Client: My target is a DNase from Francisellaceae, possibly just one domain of it.

Target sequence: MLLDAHVHTDKYSSADIKKVAIECEAYNIKLLSVAMCIPSYEKIKSLSEKYKFIIPSFGVHPWKAEEYSNKLPILDKYLSESRFIGEIGLDKRFLEYASPYDDQLKVFEYIVSHSETKSKLLNLHTSGAETEVVNLLEKYNCSRFMVHWYSGSLDILDNYLSLGGFFSIGVEVLFSKHIQEIASALPLDRILIETDNPSAYSWLLGEEVNDGMPSLLFKVINKVCEVKKITTNEFMVQLEKNQANILATTTNLVV

Starting minibinder, 65 residues: MKKSIKDYEFDELPPKIQKLIRIFARHFFGENATEEEVEQTFRGAKKVDSGPHADLIQDAVKENL

What is the site like?

Consultant: It centres on the target's aromatic Trp63, Phe94, Tyr97, Trp149 and Trp203, with charged Lys11, Arg93, Glu96 and Glu208 nearby. The binder meets it with three helices and their connecting loops. All structures and binding outcomes here are computed predictions, not measurements.

Client: Consider Lys19His with Lys47Arg in the binder. Does this round raise, lower or preserve binding?

Consultant: It preserves predicted binding, so the start remains our baseline. Position 19 trades a salt bridge with target Glu96 for a hydrogen bond and gains contact with target Tyr97. Arg47 only grazes target Glu208, where lysine rests against it. Neither lysine seems essential.

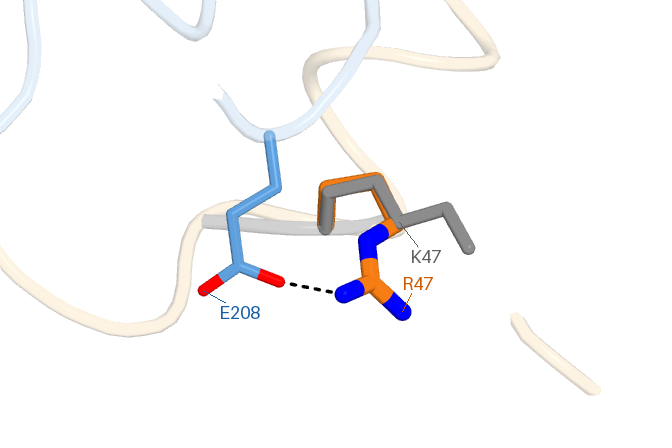
Lys47Arg beside target Glu208, with the old side chain gray, the new one orange and target residues blue. Dashes in these pictures mark polar contacts in a single prediction; the discussion ignores those that don't recur across predictions.

Client: Would Gly44Met with His53Leu hurt the binder's grip?

Consultant: Yes, predicted binding weakens sharply, with no reliable pose. Gly44 in helix 2 skims target Ser202, Trp203 and Gly206, so methionine may not fit. Leucine also removes a ring lying against target Trp63 and Trp203. Either could be responsible.

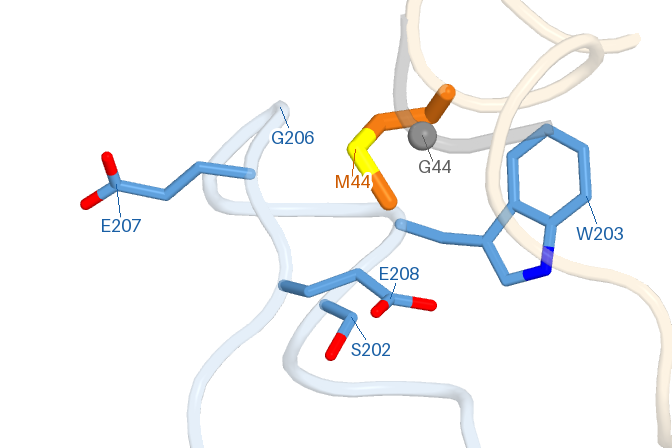
Gly44Met near target Ser202, Trp203 and Gly206.

Client: Does Lys47Arg with Leu56Ser give the target a stronger partner?

Consultant: No, a far weaker one is predicted, without a dependable placement. Lys47Arg appears tolerated in the first round, so suspicion falls on helix 3's Leu56. Small, polar serine probably cannot fill its place among target Trp63, Phe94 and Tyr97.

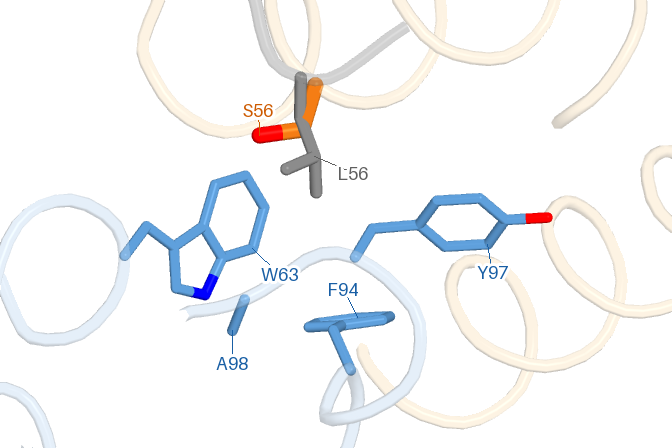
Leu56Ser among target Trp63, Phe94 and Tyr97.

Client: Consider Ala60Thr. Does binding rise, fall or hold?

Consultant: It is predicted to fall. Threonine in helix 3 presses on target Tyr97, which alanine hardly reaches, but binder Phe24 loses contact with target Trp203. The added bulk may nudge the binder out of position.

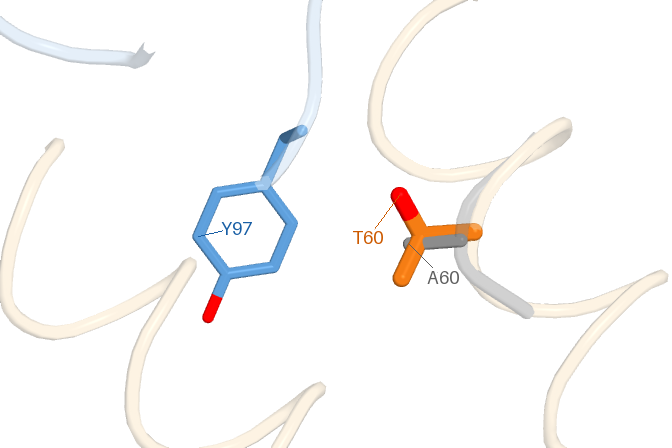
Ala60Thr beside target Tyr97.

Client: Would Ile23Leu with Val48Ile hurt the grip?

Consultant: No, it improves predicted binding and becomes the baseline. Leu23 keeps target Phe94 and Tyr97 but lets go of Arg93. Loop residue 48 moves from target Ser199 to Ser202 and Trp203, where a larger hydrophobic side chain may help cover the ring.

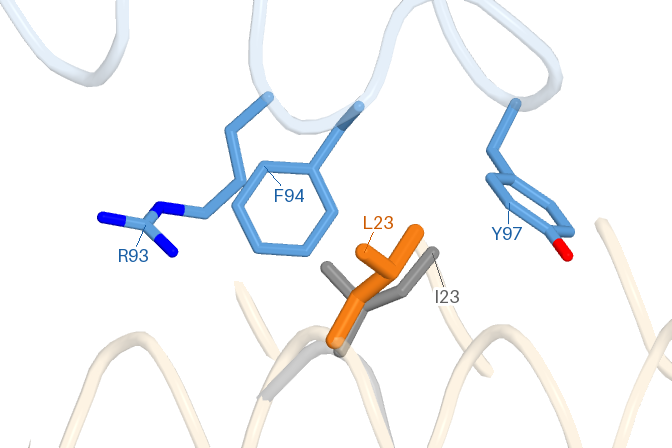
Ile23Leu beside target Arg93, Phe94 and Tyr97.

Client: Does Leu20Ser with Lys47Met make a stronger partner than that baseline?

Consultant: No, a much weaker one in the prediction, and its position is uncertain. Leu20 in helix 1 nestles against target Phe94 and Tyr97, while Lys47 merely brushes the target. Losing leucine's hydrophobic bulk is the likelier cause.

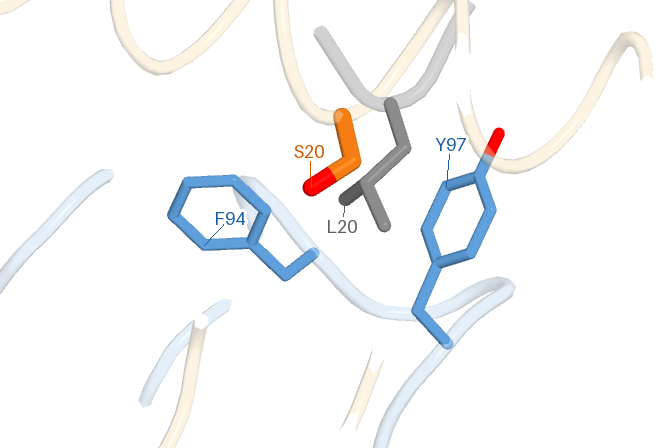
Leu20Ser, laid onto the earlier design's pose, beside target Phe94 and Tyr97.

Client: Consider Pro52Met with His53Phe. Is binding raised, lowered or preserved?

Consultant: Lowered, as modelled. Both helix 3 positions keep their partners, and Met52 adds target His61, but binder Ser50 loses its backbone hydrogen bond to target Ser199. The larger side chains may displace that loop.

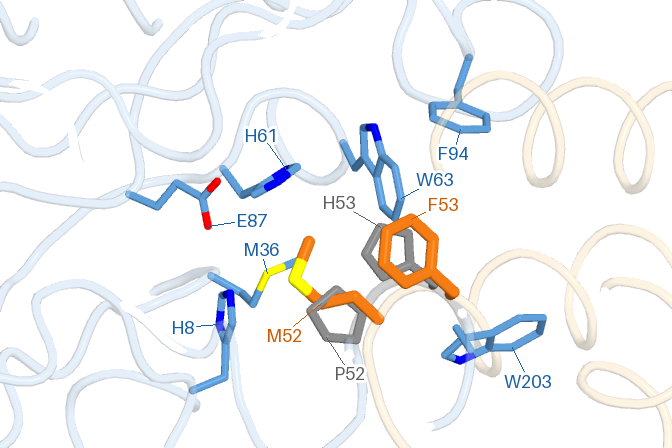
Pro52Met and His53Phe among target His8, Met36, His61, Trp63 and Trp203.

Client: Would Arg26Gln loosen the binder's hold?

Consultant: No, the predicted hold improves, and the change is kept. Arg26 in helix 1 puts a positive charge near target Arg93. Neutral glutamine scarcely touches that residue, so the gain probably comes from relieving repulsion.

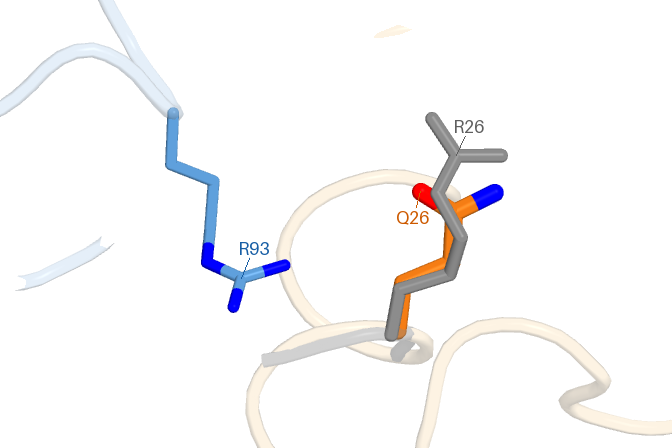
Arg26Gln beside target Arg93.

Client: Does the reversal Leu23Ile give a stronger partner?

Consultant: No, an equivalent one is predicted, so Leu23 stays. Both side chains cover target Phe94 and Tyr97, and isoleucine's extra contact with target Arg93 brings no evident benefit. This hints that Val48Ile drives the earlier paired gain.

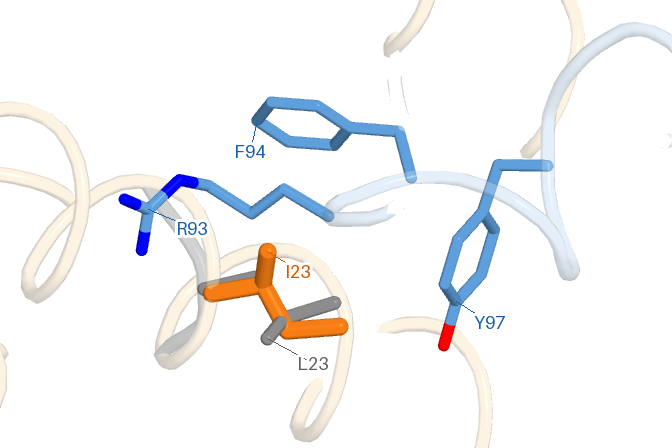
Leu23Ile beside target Arg93, Phe94 and Tyr97.

Client: Consider Leu23Phe with Asp55Gly. What happens to binding?

Consultant: Predicted binding drops steeply, leaving no trustworthy pose. Phenylalanine may crowd target Phe94 and Tyr97, where leucine and isoleucine both fit. Glycine removes a salt bridge to target Lys11 and may loosen helix 3. This round cannot separate those effects.

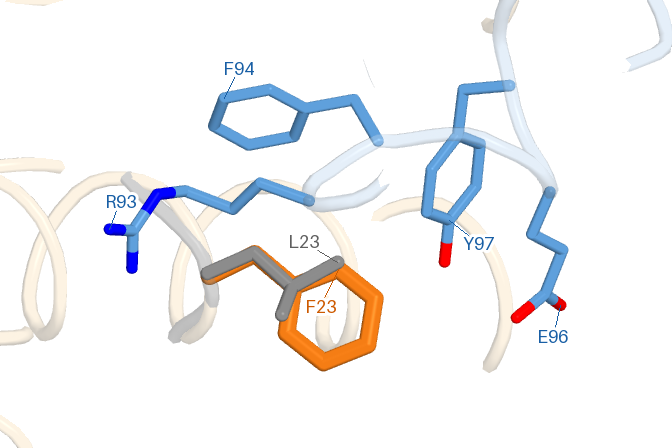
Leu23Phe near target Arg93, Phe94, Glu96 and Tyr97.

Client: Would Phe24Met with Ile57Leu hurt the grip?

Consultant: No, the computed grip improves, and both join the baseline. Met24 keeps the contact with target Phe94 and also reaches Trp203, from which binder residue 57 largely withdraws. Flexible methionine may fit better between the rings, though neither change is isolated.

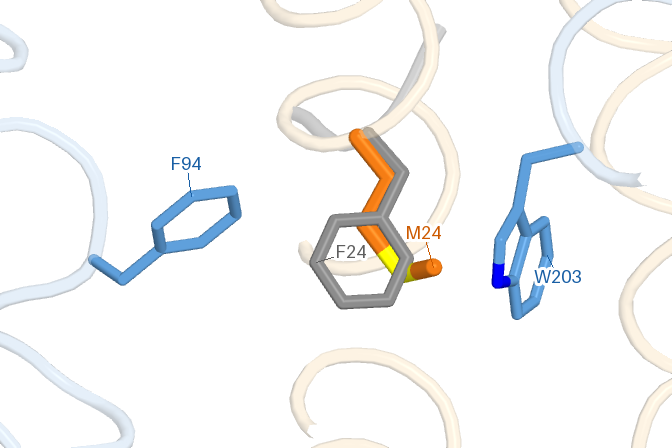
Phe24Met with target Phe94 and Trp203.

Client: Does Ala54Asp with Leu56Lys offer the target a stronger partner?

Consultant: No, a far weaker one is expected, with no convincing placement. Lysine puts charge where leucine meets target Trp63, Phe94 and Tyr97, and aspartate adds another near target Trp203. Burying charges among those rings is probably costly.

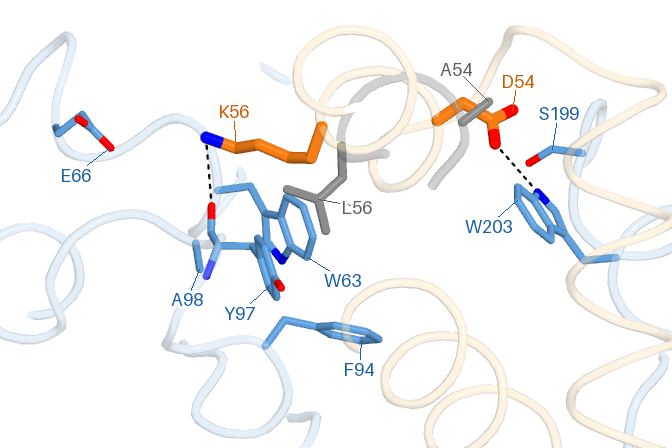
Leu56Lys and Ala54Asp among target Trp63, Phe94, Tyr97 and Trp203.

Client: Consider Gln40Arg with Asp49Lys. Does it raise, lower or preserve binding?

Consultant: It raises predicted binding, and both carry forward. Of glutamine's hydrogen bonds to the target backbone at Leu204 and Leu205, Arg40 keeps the first, and it adds contact with target Gly206. Lys49 has no stable partner but removes a negative charge near target Glu208. Either change may contribute.

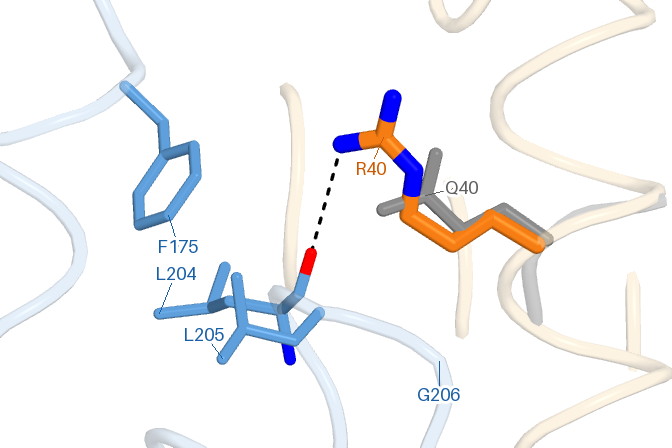
Gln40Arg beside target Leu204, Leu205 and Gly206.

Client: Would Ser4Asp with Ile48Val weaken the hold?

Consultant: Yes, it is predicted to. Position 4 has no lasting target contact either way, and valine touches target Ser202 and Trp203 as isoleucine does, so the contacts don't explain the loss. It fits a preference for Ile48, although Asp4 could act indirectly.

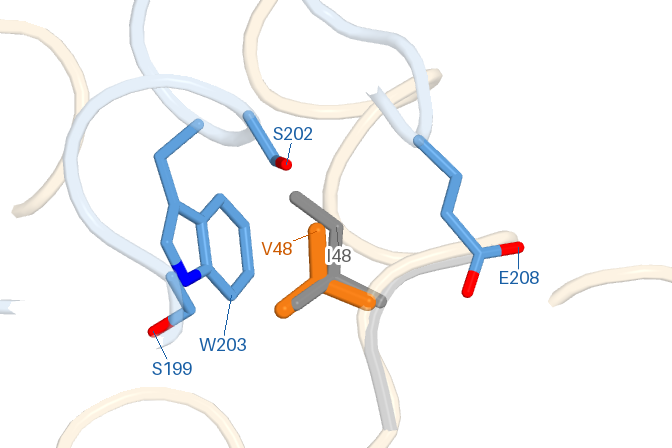
Ile48Val near target Ser199, Ser202 and Trp203.

Client: Does Phe28Gln with Ala54Met make a stronger partner?

Consultant: No, a far weaker one, as modelled. Gln28 retains target Trp149 and Trp203 and even adds Phe175 and a backbone hydrogen bond to Ser176, while Met54 finds no steady partner. However, binder His27, Phe29 and Arg40 each lose a contact. A polar amide probably substitutes poorly for a ring among tryptophans.

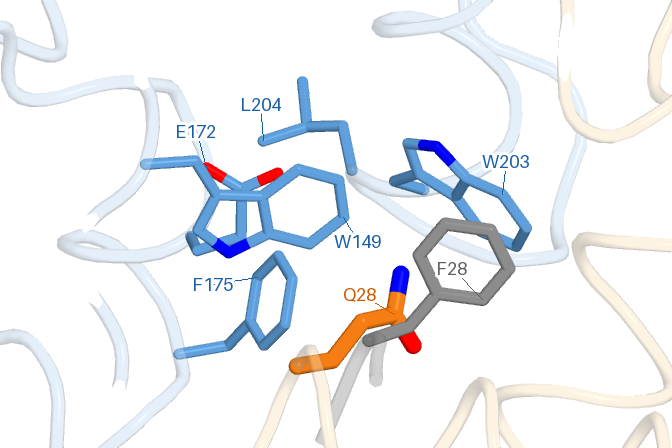
Phe28Gln among target Trp149, Phe175 and Trp203.

Client: Consider Ser50Phe with Pro52Asn. Does binding rise, fall or hold?

Consultant: It falls in the prediction. Asn52 hydrogen-bonds to target His8 and Lys11, but proline's packing against His8 goes, as does position 50's backbone hydrogen bond to target Ser199. The new bonds may not repay a disturbed loop.

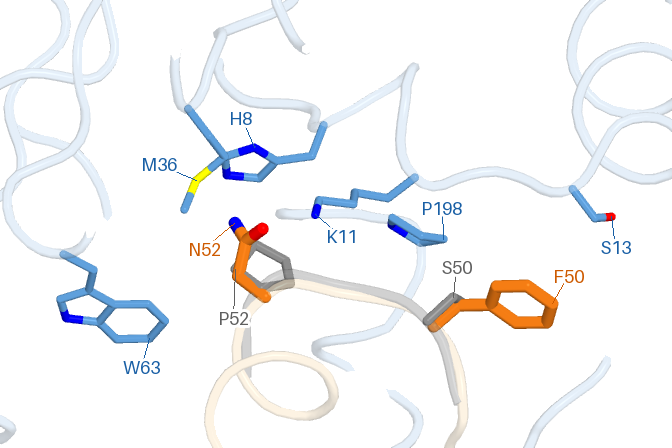
Pro52Asn and Ser50Phe near target His8, Lys11, Met36 and Trp63.

Client: Would Phe28Leu with Phe29Leu hurt the grip?

Consultant: Yes, predicted binding weakens greatly. The leucines still reach target Trp149, Trp203 and Leu204, but binder Arg40 loses target Gly206, and binder His53 loses target Phe94. Hydrophobicity alone seems insufficient here; the broad rings may help seat the whole binder.

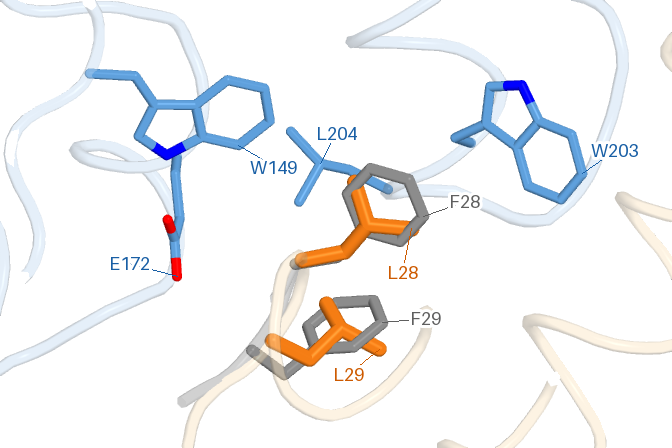
Phe28Leu and Phe29Leu beside target Trp149, Trp203 and Leu204.

Client: Does Ala45Arg with Ala54Pro give a stronger partner than the baseline?

Consultant: No, a much weaker one is predicted, with no reliable pose. Ala45 sits against target Trp203, probably leaving little room for arginine, and proline may distort helix 3 near the same ring. Either could do the damage.

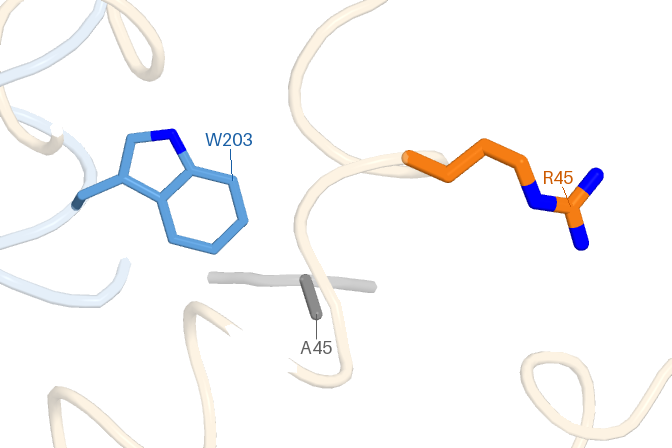
Ala45Arg, laid onto the earlier design's pose, beside target Trp203.

Client: Which design comes out best overall?

Consultant: The one carrying Ile23Leu, Phe24Met, Arg26Gln, Gln40Arg, Val48Ile, Asp49Lys and Ile57Leu. It is predicted to bind far better than the start, with a confidently modelled interface.

Final sequence: MKKSIKDYEFDELPPKIQKLIRLMAQHFFGENATEEEVERTFRGAKKIKSGPHADLLQDAVKENL

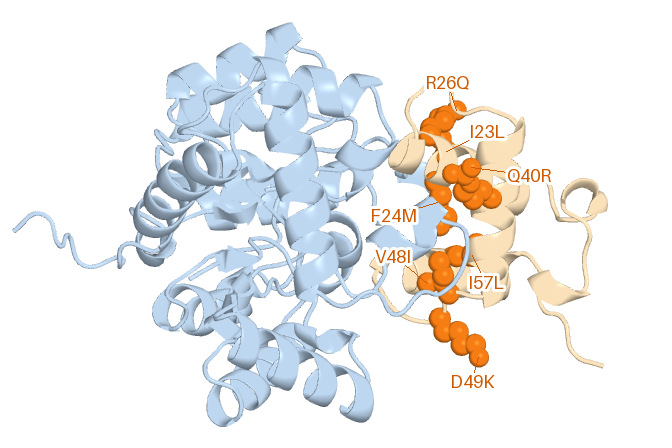
The final complex, with the target pale blue, the binder pale orange and side chains that differ from the start as orange spheres.

Client: So what does this target want from a binder?

Consultant: The predictions favor well-fitted hydrophobic cover for its aromatic residues. That means binder Leu20 and either leucine or isoleucine at 23 against target Phe94 and Tyr97, with binder Leu56 covering those rings and Trp63. Around target Trp203, they favor binder Met24, Phe28, His53 and Ile48, with small residues at 44 and 45. Binder Phe29 covers target Leu204, and binder Pro52 meets target His8, Met36 and Trp63.

Among polar contacts, the favored design links binder Asp55 to target Lys11, binder Arg40 to the backbone of target Leu204, and the backbone of binder Ser50 to target Ser199. It avoids a positive charge at 26, near target Arg93, and a negative one at 49, near target Glu208.

The predictions disfavor polar or charged replacements at 20, 28 and 56, losing the rings at 28 and 29 together, and added bulk at 44, 45 or 60. Most of these preferences are inferred from paired changes, but together they suggest that fit and compatible charge matter more than simply adding contacts.